Client: The target is Mobile element protein, from Gammaproteobacteria.

Target sequence: MVSLRYREKFRRALYCLAVGEGDVRDRLRGAYNQIRLLRDDEVPQGIRLEWLSILEELTRHGALIQSGVILKDALNHTLSRMRNKTARKIAERIYRIAIDLQ

Starting minibinder sequence: MSREEKIRKVLEILEEAAREAIRELQEQGVAVDEASAMRILRVLVEEAVEQYGDLPLEEIARITMEQFSRFLEKRREITLEDAEDEEEEEQ

Consultant: Every structure and binding outcome here is a prediction from modelled complexes, not a measurement.

Client: The starting design is our template for the first step. Is binding better after the replacement R75Q, or not?

Consultant: Not. It's predicted to be far worse. In the binder's third helix, R75 forms salt bridges with target E56 and E57 and hydrogen bonds to the side chain and backbone of target S53. The shorter, neutral glutamine only grazes those glutamates, suggesting that this acidic patch needs arginine's charge or reach. The binder's loop also loses hydrogen bonds, from V32 to target R60 and from D33 to target T59.

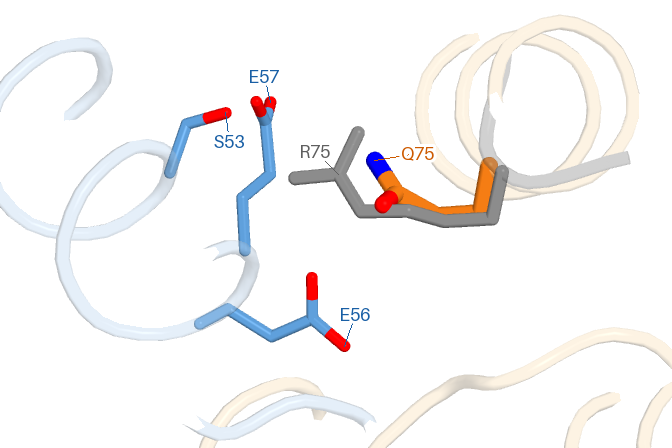
Binder replacement R75Q, with the old side chain in gray, the new one in orange, and target S53, E56 and E57 in blue. Dashes in these pictures mark polar contacts in a single prediction; the text counts only contacts that most of the models share.

Client: Compared with the template, does the version with R39L and L44D have improved binding?

Consultant: No, predicted binding declines sharply. In the template's second helix, R39 forms a salt bridge with target D40 and rests against target L52, while L44 meets target L49. The variant has no reliable placement on the target, so its contacts are unknown. Losing the salt bridge or putting a charge beside a leucine could each be costly.

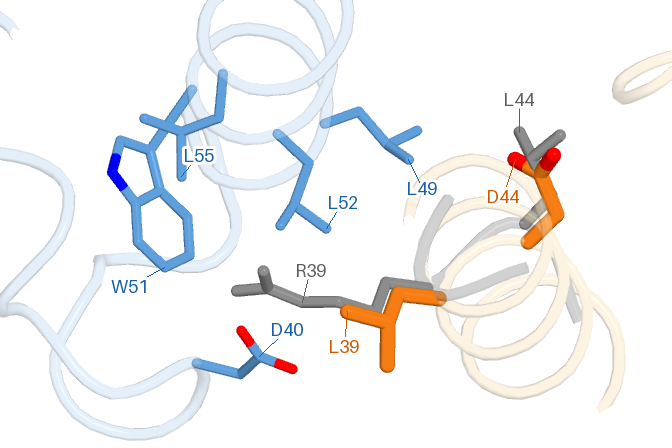
Binder replacements R39L and L44D, with target D40, L49, W51, L52 and L55.

Client: Would ordering E87Q give me a better binder than I have now?

Consultant: No, the prediction is an equivalent binder. Position 87 lies near the end of the binder's third helix, where neither glutamate nor glutamine keeps a lasting contact with the target. The template keeps E87.

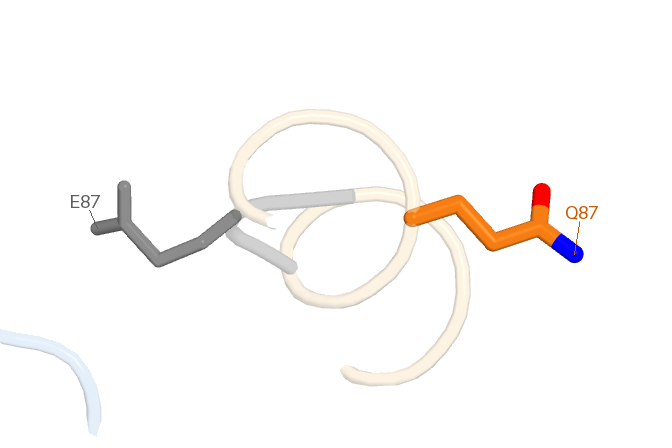
Binder replacement E87Q, with the old binder laid onto the new pose and no target residue near enough to draw.

Client: Any binding benefit from R75A?

Consultant: None. It's a predicted liability. Alanine gives up arginine's bonds to target S53, E56 and E57 and only brushes target R60. Binder V32 again loses its backbone hydrogen bond to that R60, so the binder's arginine may also help seat the loop. R75 stays.

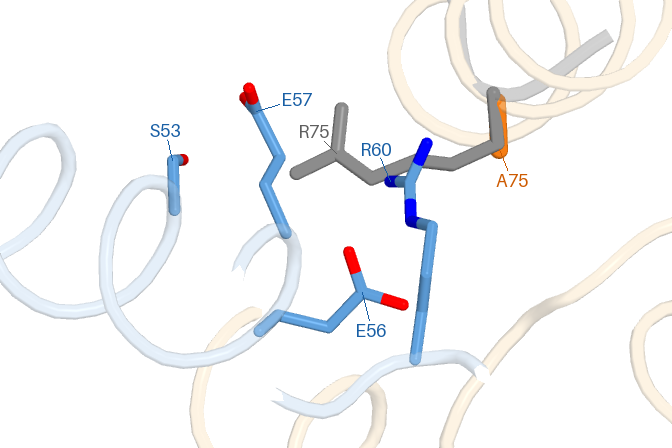
Binder replacement R75A, with target S53, E56, E57 and R60.

Client: Would you expect A37D with E46Q to destabilise the complex?

Consultant: Yes, it is likely to be greatly destabilised. In the template's second helix, A37 sits at the edge of target E56, and E46 forms a salt bridge with target R48. Aspartate could repel the former, and glutamine cannot pair charges with the latter. The variant's position is too uncertain to show new contacts, and this step cannot separate the replacements.

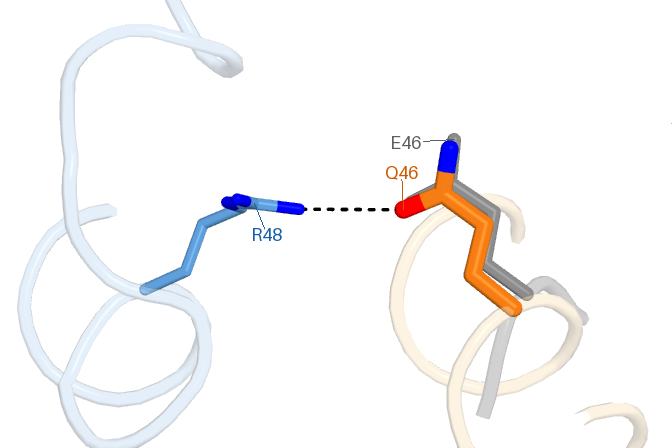
Binder replacement E46Q, with target R48.

Client: Is binding better after A31L together with R75Q, or not?

Consultant: Not. It's computed to be far worse. A31, in the binder's loop, normally lies against target R60 and H61, but no dependable arrangement emerges to show what leucine does there. R75Q is already very damaging alone, when it loses the salt bridges to target E56 and E57, so I can only say that A31L doesn't rescue it.

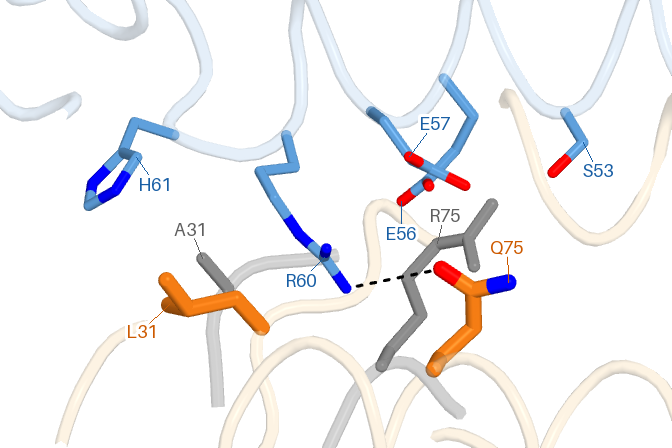
Binder replacements R75Q and A31L, with target S53, E56, E57, R60 and H61.

Client: Against the template, does the D82E version have improved binding?

Consultant: Yes, predicted binding improves. In the binder's third helix, D82 has a salt bridge with target R60 and a hydrogen bond to target T86. Glutamate keeps the bridge and bonds to target H61 instead. Target R60 also gains hydrogen bonds from binder T79 and the backbone of binder A31, although it now sits near the like charge of binder R75. The longer acid probably suits this target loop better. D82E joins the template.

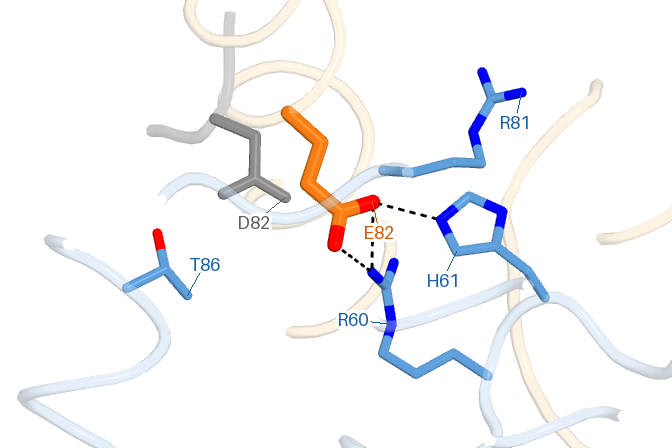
Binder replacement D82E, with target R60, H61, R81 and T86.

Client: Would ordering Q51K give me a better binder than this new template?

Consultant: No, expect an equivalent binder. Neither glutamine nor lysine at this position in the binder's second helix engages the target steadily, which is probably why the added charge matters little. Q51 stays.

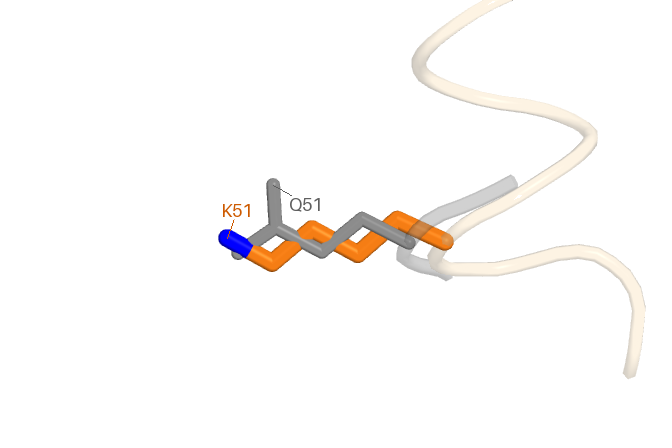
Binder replacement Q51K, with no target residue close enough to draw.

Client: Any binding benefit from V32A?

Consultant: None. It's predicted to be a major liability. In the binder's loop, V32 makes a backbone-to-backbone hydrogen bond with target R60. Alanine loses it and only skims target E56 and R60, while neighbouring binder D33 loses its packing against target E56 and T59 and its hydrogen bond to the latter. Alanine has the same backbone atoms, so I infer that valine's side chain helps shape the loop.

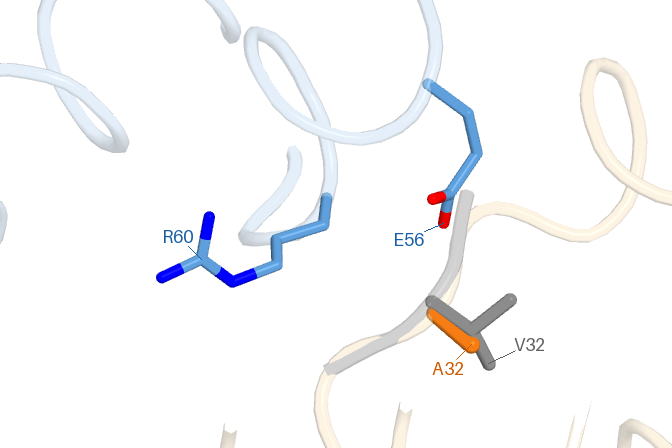
Binder replacement V32A, with target E56 and R60.

Client: Would you expect R39S to destabilise the complex?

Consultant: Yes, the complex is likely much less stable. Serine cannot replace arginine's salt bridge with target D40, and it hardly reaches target L52. Binder D33 also loses contacts with target E56 and T59. This step isolates binder position 39, and suggests that its charge, its length or both matter.

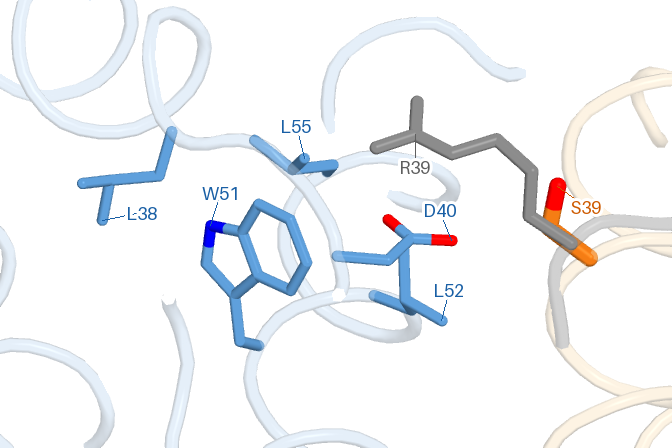
Binder replacement R39S, with target L38, D40, W51, L52 and L55.

Client: Is binding better after I78A, or not?

Consultant: Not better; it's predicted to be about unchanged. I78, in the third helix of the current template, leans on target R60, whereas alanine makes only glancing contact. That packing appears dispensable, but the template keeps I78.

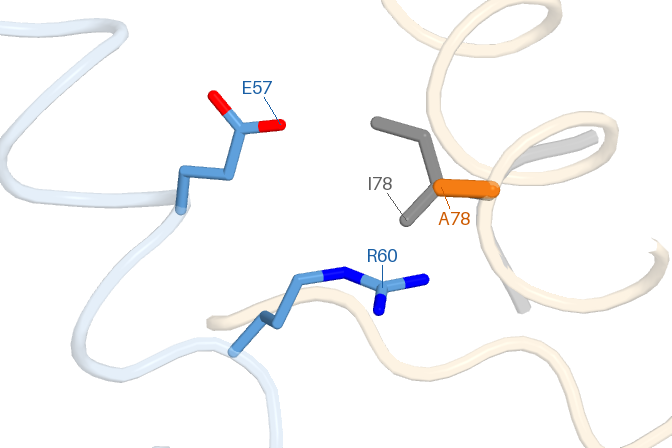
Binder replacement I78A, with target E57 and R60.

Client: Compared with the template, does the version with R75Q and E88M have improved binding?

Consultant: No, modelled binding declines steeply. Binder Q75 manages a hydrogen bond to target R60, but arginine's bonds to target S53 and E56 are gone, and the binder's loop again loses hydrogen bonds to target T59 and R60. Binder position 88, further along the third helix, has no stable contact with either side chain. Given its effect alone, R75Q is the likely cause.

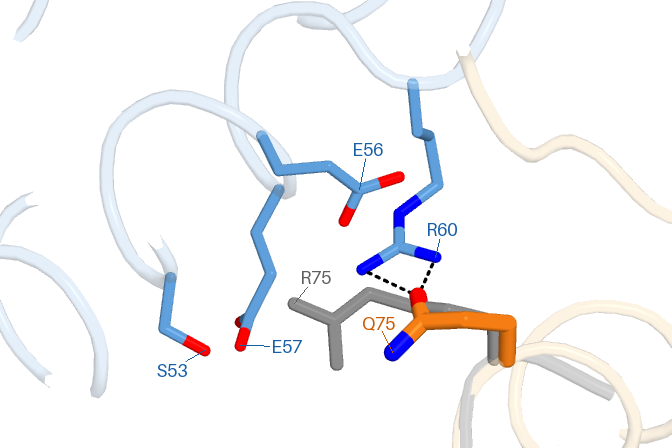
Binder replacement R75Q, with target S53, E56, E57 and R60.

Client: Would ordering I78L with E82H give me a better binder?

Consultant: No, the prediction is a far worse binder. Binder L78 still lies against target R60 and adds target E57. Histidine at binder position 82, however, loses the salt bridge to target R60 and the hydrogen bond to target H61, and finds no regular partner. Since position 78 tolerates alanine, I suspect the lost acid, though neither replacement appears alone.

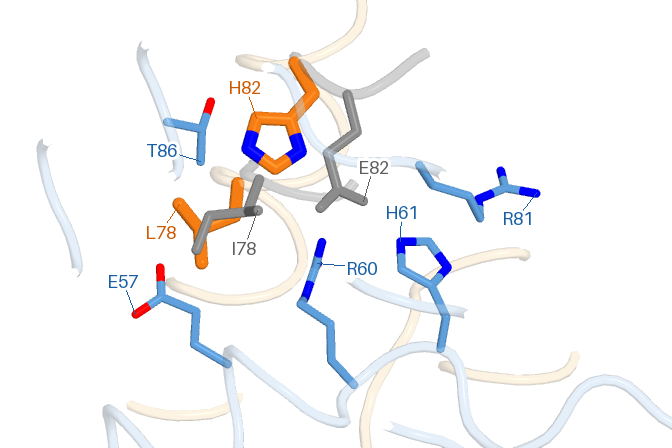
Binder replacements E82H and I78L, with target E57, R60, H61, R81 and T86.

Client: Any binding benefit from V32M?

Consultant: None. It's a large predicted liability. Methionine preserves the backbone hydrogen bond with target R60, and binder V43 gains contact with target L52. Yet binder D33 loses the same contacts with target E56 and T59 as it does with V32A. Both a smaller and a longer side chain disturb this neighbour, so valine's compact, branched shape may be what positions the loop.

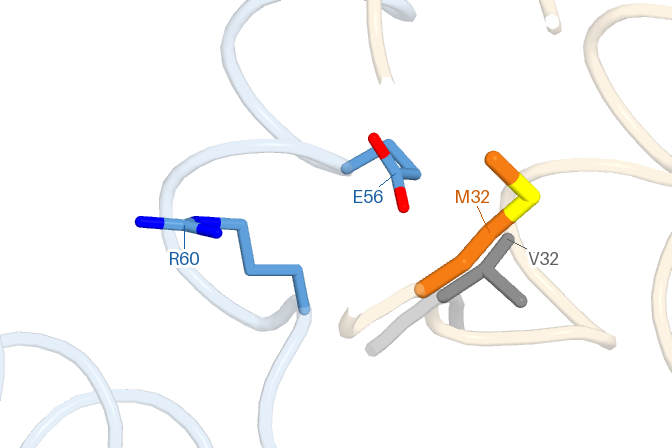
Binder replacement V32M, with target E56 and R60.

Client: Would you expect A31P to destabilise the complex?

Consultant: No, the complex is likely stabilised. Like alanine, proline nestles against target R60 and H61 and makes a backbone hydrogen bond to that R60, so the contacts don't explain the gain. Proline restricts backbone motion and may hold the binder's loop in its bound shape. A31P joins D82E in the template.

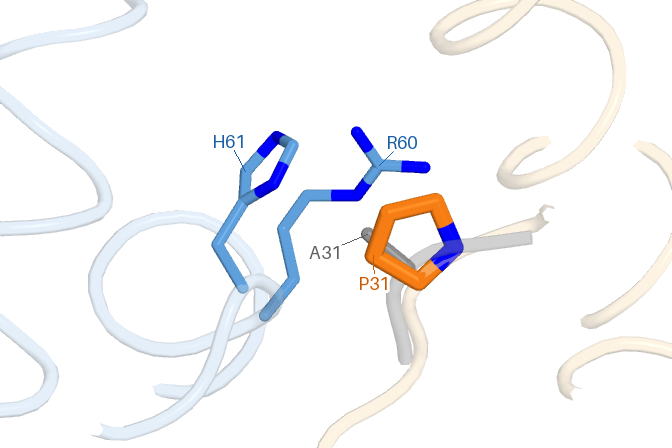
Binder replacement A31P, with target R60 and H61.

Client: Is binding better after D33N with S36L, or not?

Consultant: Better, yes, by prediction. In the binder's loop, N33 keeps aspartate's hydrogen bonds to target E56 and T59, though it no longer packs against the threonine. In the binder's second helix, L36 keeps serine's contact with target E56 and also reaches target L55, while binder I40 gains target L49. Removing a negative charge beside a glutamate could help, as could the added hydrophobic contact, but the credit belongs to the pair. Both enter the template.

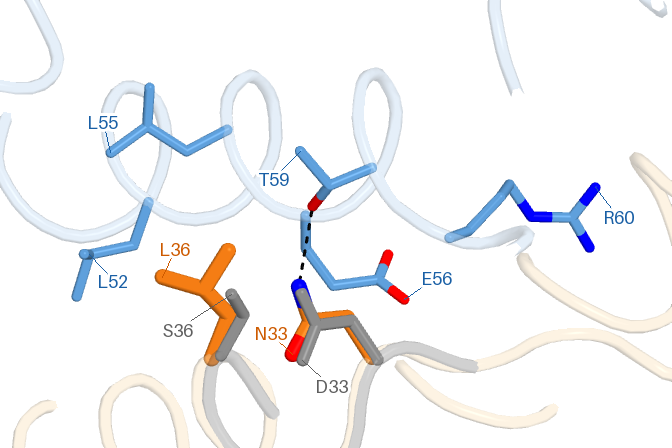
Binder replacements D33N and S36L, with target L52, L55, E56, T59 and R60.

Client: Which design is best overall?

Consultant: The one carrying A31P, D33N, S36L and D82E. It is predicted to bind far better than the starting design, and its interface is modelled with confidence.

Final sequence: MSREEKIRKVLEILEEAAREAIRELQEQGVPVNEALAMRILRVLVEEAVEQYGDLPLEEIARITMEQFSRFLEKRREITLEEAEDEEEEEQ

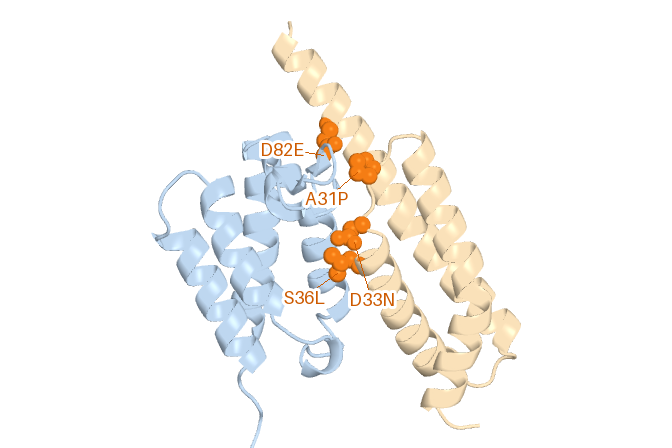
The whole final complex, with the target in pale blue, the binder in pale orange, and side chains that differ from the start as orange spheres.

Client: What does this target want from a binder?

Consultant: The predictions favor long, charged side chains facing opposite charges: binder R39 at target D40, binder R75 at target E56 with hydrogen bonds to nearby S53, and binder E82 at target R60. They also favor a well-shaped binder loop against the target stretch from E56 to H61, with proline at 31 and valine at 32, and a neutral hydrogen-bonding N33 paired with a hydrophobic L36.

Binder I40, V43 and L44 cover the patch around target L49 and L52, and binder E46 pairs with target R48, though no step isolates their contributions. Binder positions 51, 78 and 87 tolerate the single replacements tried, without gain.

The predictions argue against shortening and neutralising the binder's R39 or R75, exchanging its V32 for alanine or methionine, and using the pairs R39L with L44D, A37D with E46Q, or I78L with E82H.